# Side-chain swaps in a nanobody against a head-tail joining protein

The target, a head-tail joining protein from Rhodanobacteraceae: MTTAAPEFNALDDELFGEFAEQCSIVRGTDAPVITRCLVDDGAQTLGQHGRIIGNKRVLTFIKSEWSPARADQITVRGAMRKVDEILIDDGYTVQAVMHG

The starting nanobody, numbered sequentially along its chain: QVQLVESGGGLVQAGGSLRLSCVVSGSISSIYIMGWYRQAPGKQRELVAAIKSSGRIIYVDSVKGRFTISKDNAKKTVYLQMNSLKPEDTADYFCNLYDLLRPRGSVWGQGTQVTVSS

A model of the two together, with the target as the first chain:
């Protein structure tokens, strides 16, 4: 588990400002939330013994802006997908694997 | 595993030039920043120059106009061209990769020494 170093939070903020895309999030019956995330459609999924078994969409958020949870419905790049699992939470950023 | 290997350091007279290279082995994501840092004896490591995966470049004021950072995506190499070197540029120079996506974190090279004589 990687813990965010404080000196790199500013780098995260700068890179988010350059690369993040707008997304819309629905949690349960709550009103939709508009926020931003990083989209990685090339994330390789490793199976048992470290083999690549596929690619999934991984979304990265600044945790204070949104902390994703399983079953959140997230629309980005014109497609809605649900959060499958939280991959990494280092206290500053959170990565979520999306259902295909 | 991602690894960084620096090269190109050495001894040079003030006013001279050196080119540092940092070769990346392994996989990196599409959102990253690579940079050169330096550390003189007894001092904290400090940023010198950085280049984002987008191509955007950052320099600290003390090297602007003298140093040039560049990258070659095909060779997975980042360069630091250092011109008009001064004795105060003497330091161990380290390459750093900060990958925002997979895995999120920082990787350092072993360093290459630059010594600028008066």
């Amino acid at each position: 588990m990687t813990t965010a170093a404080p000196e790199f939070n500013a780098l995260d903020d700068e890179l988010f400002g350059e690369f993040a895309e707008q997304c819309s999030i629905v949690r349960g019956t709550d009103a939709p939330v508009i926020t931003r995330c990083l989209v990685d459609d090339g994330a390789q999924t490793l199976g048992q013994h470290g083999r690549i078994i596929g690619n999934k969409r991984v979304l990265t958020f600044i945790k204070s802006e949104w902390s994703p949870a399983r079953a959140d419905q997230i629309t980005v790049r014109g497609a809605m997908r649900k959060v499958d699992e939280i991959l990494i939470d280092d206290g500053y950023t959170v990565q979520a694997v999306m259902h295909g | 595993q991602v690894q960084l290997v620096e090269s190109g350091g050495g001894l040079v007279q003030a006013g001279g030039s050196l080119r540092l290279s940092c070769v990346v082995s392994g996989s990196i994501s599409s959102i990253y920043i690579m940079g050169w840092y330096r550390q003189a004896p007894g001092k904290q490591r400090e940023l010198v120059a950085a280049i984002k995966s987008s191509g955007r470049i950052i320099y600290v004021d003390s090297v602007k106009g003298r140093f040039t950072i560049s990258k070659d995506n095909a060779k997975k190499t980042v360069y630091l061209q250092m011109n008009s070197l001064k004795p105060e540029d003497t330091a161990d120079y380290f390459c750093n990769l900060y990958d925002l996506l997979r895995p999120r974190g920082s990787v350092w090279g072993q360093g290459t020494q630059v010594t600028v004589s008066s």

All structures and outcomes here were computed, not measured, and may not reflect real binding.

1. Per the model, swapping K52->L and L100->I together probably boosted affinity. In the binder's CDR2, K52 had formed salt bridges with the target's E14 and E18, whereas leucine lay against target L15 and E18. In CDR3, L100 had touched target D12, L15 and L38; isoleucine kept L38 and took over a backbone hydrogen bond to target Q95 from the neighboring L101. The pose shifted, bringing binder I33 onto target L11 and binder I58 onto E14, while binder R102 lost its salt bridge to target D40. Nonpolar contact may have outweighed the lost charge pairs, though neither swap could be credited alone. This design became the incumbent.

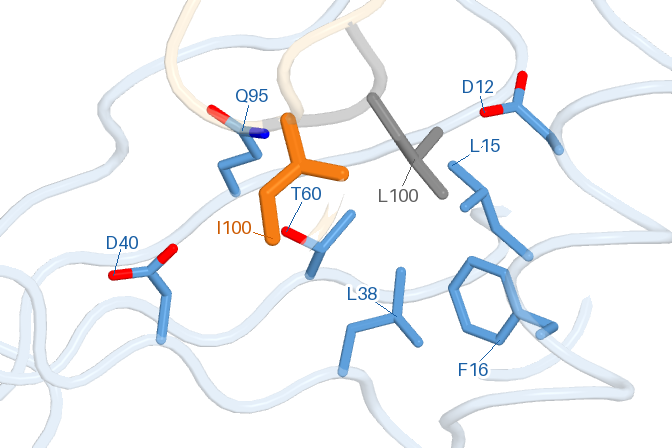
L100->I near target L15, L38 and Q95, with the old side chain in gray, the new one in orange and target residues in blue. Only one of the repeated predictions is pictured each time, with dashes for its possible hydrogen bonds; a bond that most other predictions lack is treated as absent in the text.

2. The swaps L52->K and R104->S rendered the binder far less potent in the prediction. The first put a charge back beside target L15. The second removed a CDR3 arginine that had touched target F8, hydrogen-bonded to N9 and paired with D12 and D90. The model could not place this design reliably, and either change might have been responsible.

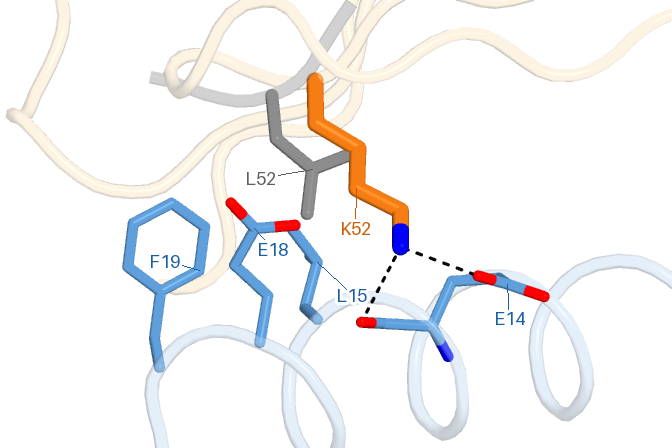
L52->K beside target E14, L15, E18 and F19.

3. With Y98->K in place, the binder was predicted to underperform the incumbent. The CDR3 tyrosine had rested against target L11, D12 and L15 while hydrogen-bonding to D12. Lysine made a salt bridge to D12 but left both leucines, and binder L52 also lost touch with L15. A charge pair was apparently poor compensation for a ring covering nonpolar surface, so Y98 stayed.

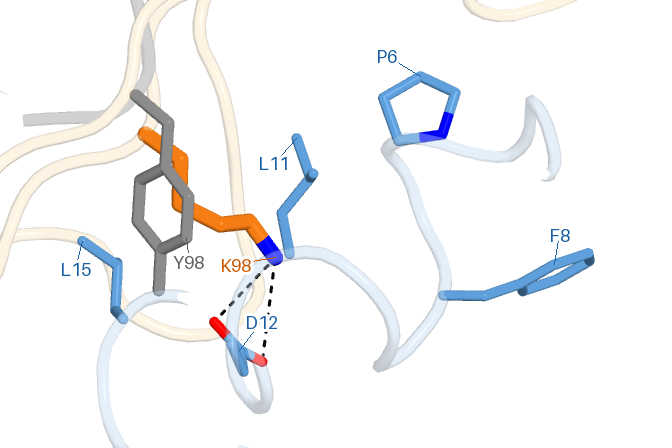
Y98->K with target F8, L11, D12 and L15.

4. What R104->S produced on its own was essentially unaltered predicted binding. Serine made no lasting contact with the target, giving up the arginine's links to F8, N9, D12 and D90, and binder L52 slipped off target L15. Those salt bridges evidently added little, perhaps because water competes well for exposed charges. This pointed to L52->K as the likelier source of trouble in design 2. The incumbent kept R104.

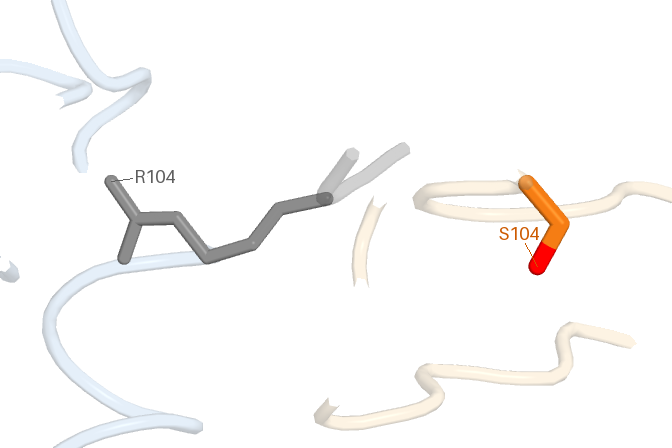
R104->S, with the old binder overlaid on the new pose and no target residue near enough to be drawn.

5. Our calculations indicated that S54->L disfavored complex formation. The CDR2 serine had hydrogen-bonded to target E18 while nestling against E18 and F19. Leucine cannot make that side-chain bond and needs more room, either of which could explain the result, although the variant yielded no dependable pose to inspect. It was dropped.

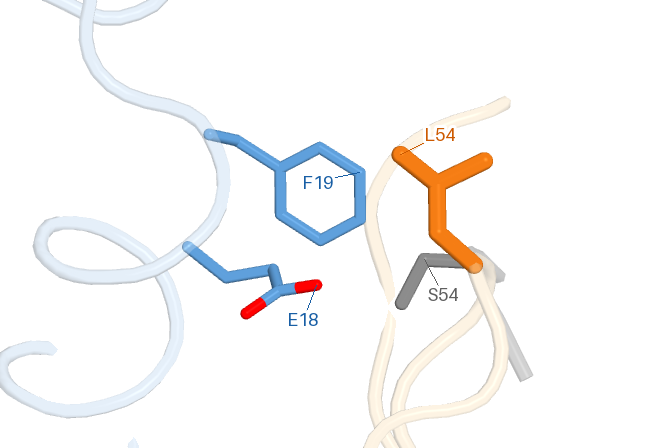
S54->L next to target E18 and F19.

6. Per the model, I100->F probably lowered affinity. The ring reached more of the target, touching D12, L15 and F16 as well as L38, and binder R102 regained its salt bridge to target D40. However, the backbone hydrogen bond from position 100 to target Q95 disappeared. The bulkier side chain may have held the loop away from that strand, and the incumbent stood.

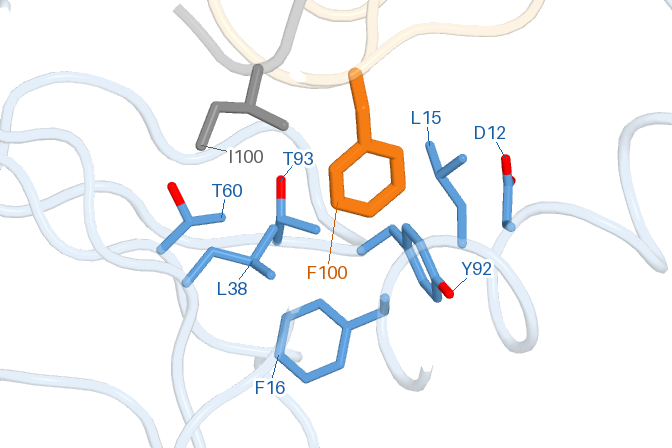
I100->F among target D12, L15, F16 and L38.

7. L52->N rendered the binder far less potent, according to the model, which found no convincing way to dock it. Asparagine is close to leucine in size, but it offered a polar amide where leucine had met target L15 and E18. This suggested that position 52 needed nonpolar character, even with glutamates nearby. Leucine stayed.

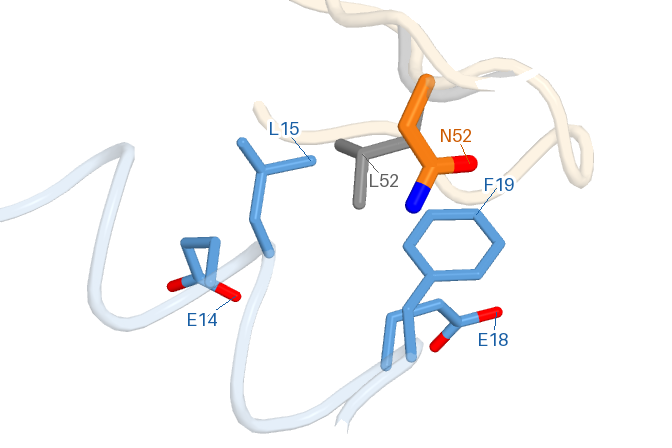
L52->N overlaid on the earlier design's pose, with target E14, L15, E18 and F19.

8. With S53->F and L101->F in place, the modelled binder fell far short of the incumbent. S53 in CDR2 had only grazed target F19, while L101 in CDR3 had leaned on target D40 and V58. Adding large rings to both loops may have crowded the interface, but without a trustworthy pose the damage could not be assigned to either swap.

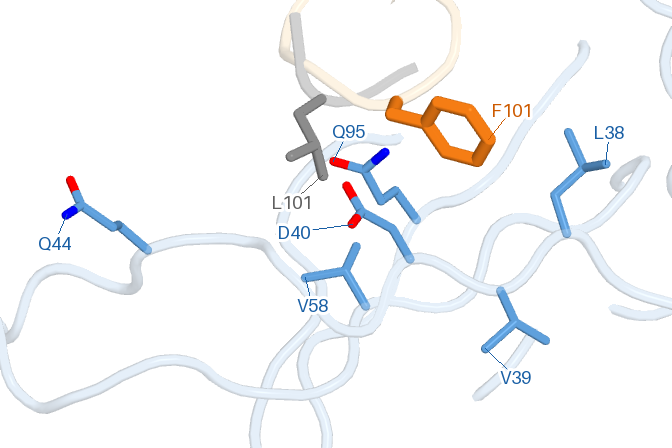
L101->F near target L38, D40, V58 and Q95.

9. What S54->D and I57->T produced was far weaker predicted binding, with no settled placement on the target. Binder I57 had made no regular target contact, whereas S54 had hydrogen-bonded to target E18. An aspartate there would face a like charge, which made repulsion a plausible explanation, though an indirect effect of T57 on CDR2 remained possible. Neither swap was kept.

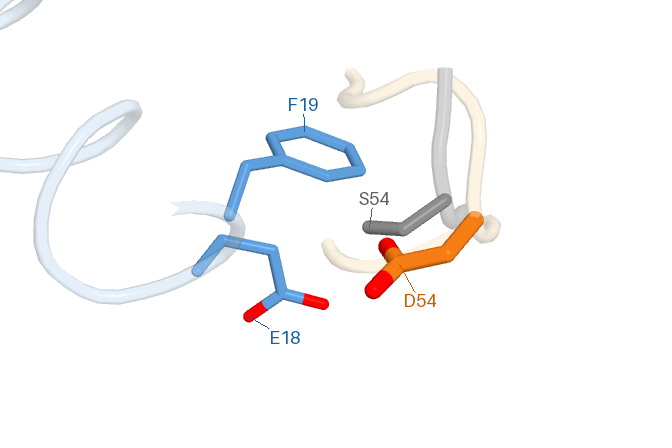
S54->D overlaid on the earlier design's pose, beside target E18 and F19.

10. Our calculations indicated that I58->L and I100->L together were roughly neutral toward complex formation. Binder L58 touched target E14 just as isoleucine had, and L100 preserved both the contact with target L38 and the backbone hydrogen bond to Q95. Moving a branch point seemed to matter little in this pose, which hinted that K52->L had driven the gain in design 1. The incumbent was retained.

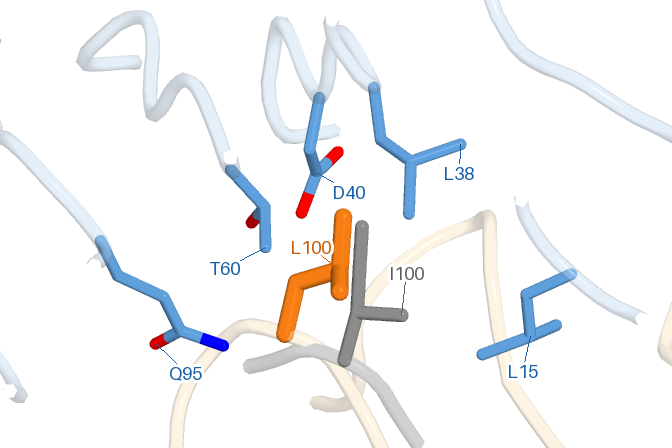
I100->L with target L15, L38 and Q95.

11. Per the model, L52->F and R56->S probably lowered affinity by a wide margin, and the complex could not be modelled with confidence. Phenylalanine kept position 52 nonpolar but enlarged it beside target L15 and E18. Serine removed a CDR2 arginine that had paired with target E14 and lain along E18. Crowding, the lost charge or both could have been at fault, and the design was discarded.

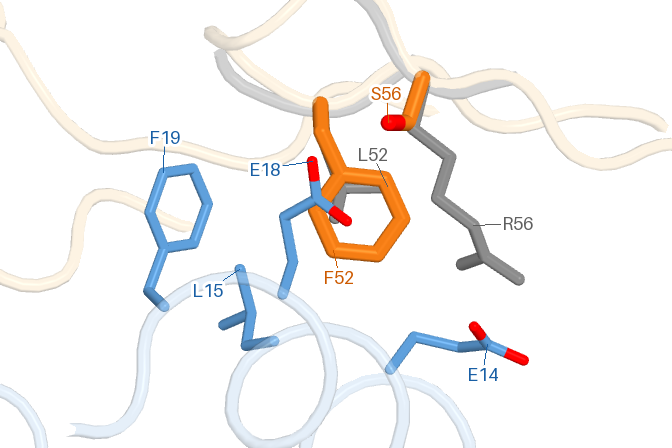
L52->F and R56->S overlaid on the earlier design's pose, with target E14, L15, E18 and F19.

12. R56->K rendered the binder more potent in the prediction. Lysine did the same job as arginine, forming a salt bridge with target E14 and resting against E18. Elsewhere, binder Y37 gained contact with target F8 and binder R104 with target Y92, while S54 sat less snugly against E18. The contacts at position 56 did not explain the gain, though the slimmer side chain may have let the binder settle differently. This design became the incumbent.

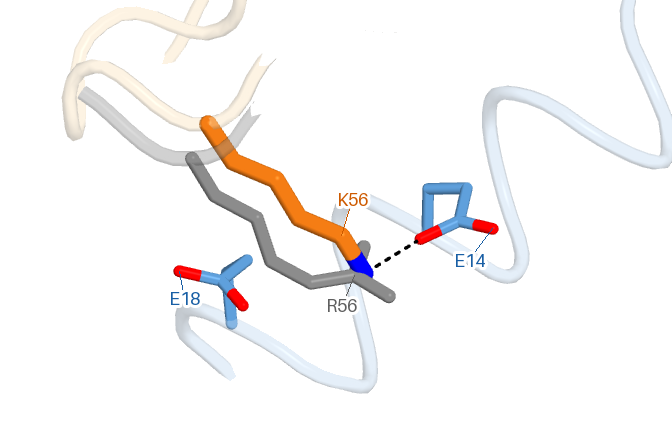
R56->K with target E14 and E18.

13. With Y32->L and I58->P in place, the binder was expected to underperform the incumbent badly. Y32 in CDR1 had only brushed target L15, and I58 had rested on target E14. Proline restricts the backbone and lacks an amide hydrogen, so it may have distorted the end of CDR2, while the tyrosine may have been supporting its own loop. No credible pose emerged to separate these possibilities.

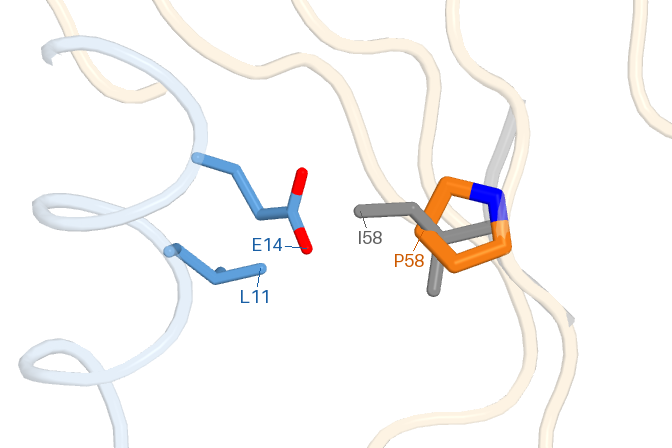
I58->P overlaid on the earlier design's pose, near target L11 and E14.

14. What S29->Y produced was weaker predicted binding. The CDR1 serine had hydrogen-bonded to target D40, and tyrosine found no stable contact to replace that bond. Binder Y98 gained target L11, but binder Y37 and N96 both lost F8, and L101 lost V58. The large ring seemed to disturb the fit well beyond its own position, so serine stayed.

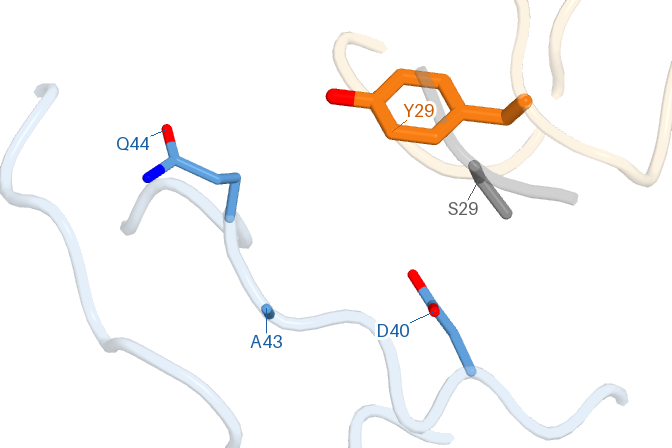
S29->Y near target D40, A43 and Q44.

15. Our calculations indicated that Y32->L and Y98->T strongly disfavored complex formation, leaving the pose uncertain. Threonine was probably too short to reproduce Y98's hydrogen bond to target D12 and its cover of L15, in keeping with design 3. However, Y32->L had also been part of design 13, so the binder's Y32 might have mattered more than its faint contact with L15 implied. Both tyrosines were retained.

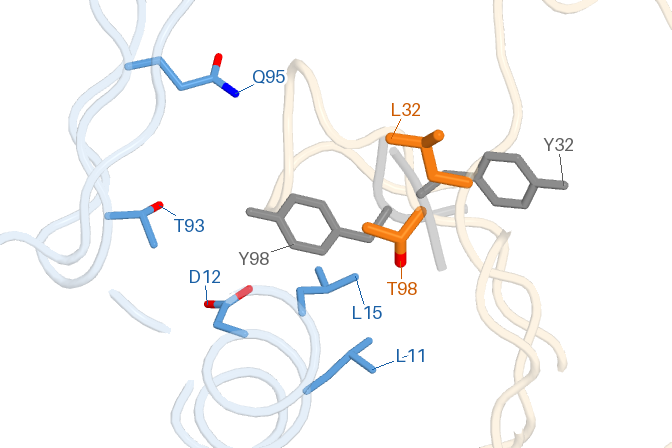
Y98->T and Y32->L with target L11, D12 and L15.

16. Per the model, I33->V and G105->R probably boosted affinity. In CDR1, the smaller valine kept isoleucine's contacts with target L11 and L15. In CDR3, glycine had merely skimmed target F8, whereas arginine formed a salt bridge with target D90 and a hydrogen bond with T93. The pose shifted: binder I31 gained L15, S54 closed up on E18 and Y98 reached F8, while the S29 bond to D40 and the Y37 and L101 contacts with F8 and V58 were lost. The new polar anchor was an appealing explanation, but valine may also have eased the shift. Both swaps entered the incumbent.

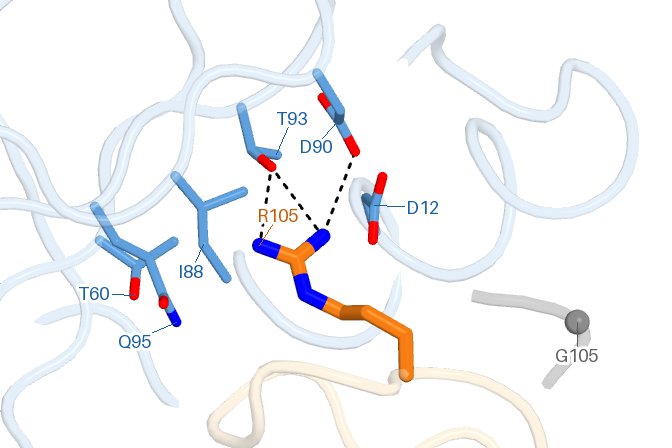
G105->R, with the old binder overlaid on the new pose, near target I88, D90, T93 and Q95.

17. L52->H rendered the binder far less potent in the model, with no clear docking arrangement. Leucine had by now been touching target E14, L15 and E18, and histidine brought a flat, polar ring into that space. Taken with the lysine, asparagine and phenylalanine designs, this suggested a site suited to a medium-sized aliphatic side chain. L52 stayed.

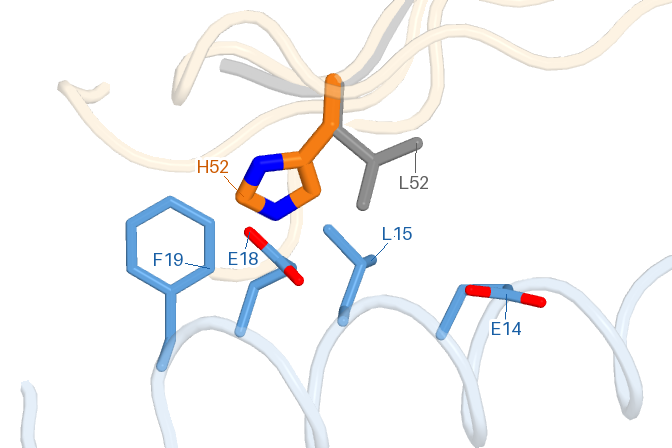
L52->H overlaid on the earlier design's pose, with target E14, L15, E18 and F19.

18. With I31->M and Y98->W in place, the binder was predicted to trail the incumbent by a long way. I31 in CDR1 had bridged target L15, F19 and L38, but methionine held only F19. Tryptophan kept target D12 and L15 while losing F8, L11 and the tyrosine's hydrogen bond to D12. The pose moved, and binder R105 let go of D90 and T93. The longer and larger side chains apparently fitted less well, though their separate effects were unknown.

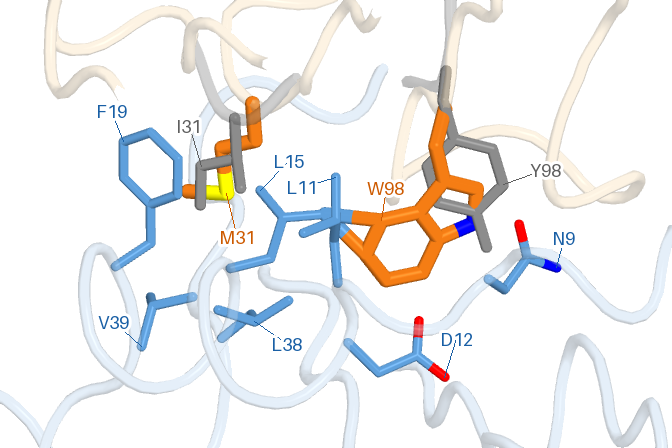
Y98->W and I31->M with target L11, D12, L15, F19 and L38.

19. What I100->L and R105->S produced was far weaker predicted binding. Leucine kept isoleucine's contacts with target D12, L15, F16 and L38 but lost the backbone hydrogen bond to Q95. Serine gave up target D90 and T93, and a new salt bridge from binder R104 to D90 did not rescue the design. Since leucine had been tolerated in design 10, losing R105 was the likelier cause, although the pose had changed since then. The incumbent stood.

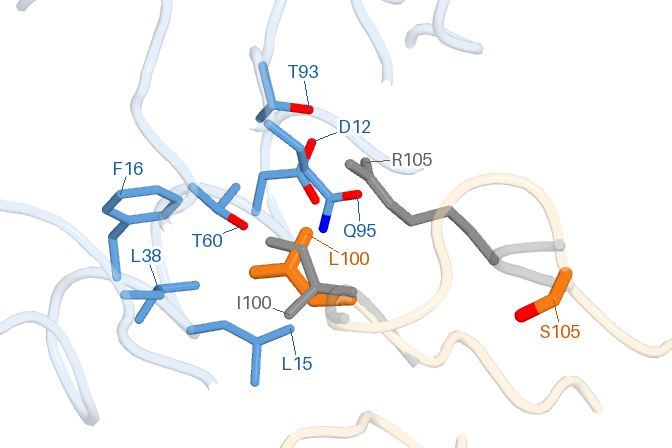
I100->L and R105->S with target L15, L38, T93 and Q95.

The best design overall was design 16, carrying I33->V, K52->L, R56->K, L100->I and G105->R. It was predicted to bind far better than the starting nanobody, with moderate confidence in the modelled interface.

Its sequence: QVQLVESGGGLVQAGGSLRLSCVVSGSISSIYVMGWYRQAPGKQRELVAAILSSGKIIYVDSVKGRFTISKDNAKKTVYLQMNSLKPEDTADYFCNLYDILRPRRSVWGQGTQVTVSS

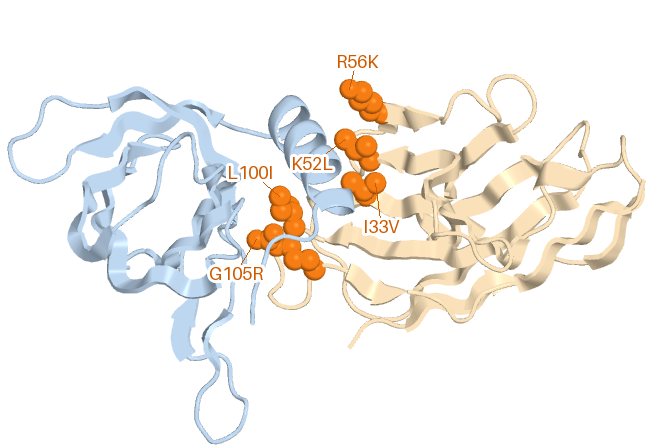
The whole final complex, with the target in pale blue, the binder in pale orange and side chains that differ from the start as orange spheres.

The predictions favored a binder that covered the target's nonpolar helical residues F8, L11, L15 and F19, along with L38 on a strand, using closely fitted side chains. On the binder, that meant aliphatic residues at 31, 33, 52 and 100, with leucine at 52 the clearest preference. Tyrosine at 98 suited the mixed surface beneath it, covering nonpolar residues while hydrogen-bonding to target D12. Isoleucine at 100 combined nonpolar contact with a backbone bond to target Q95.

Around that core, the predictions favored a few well-placed polar partners on the binder: a small serine at 54 for target E18, lysine at 56 for E14 and, probably, arginine at 105 for D90 and T93. Salt bridges alone were a poor guide, since those of binder R104 were dispensable and lysines at 52 and 98 accompanied poorer predictions. The swaps to avoid were polar or charged residues at 52, replacements for Y98, and extra bulk at 29, 54 or 100. On the less certain evidence of paired swaps, the same went for an acid facing target E18, proline at 58, loss of Y32 and large rings at 52, 53 or 101.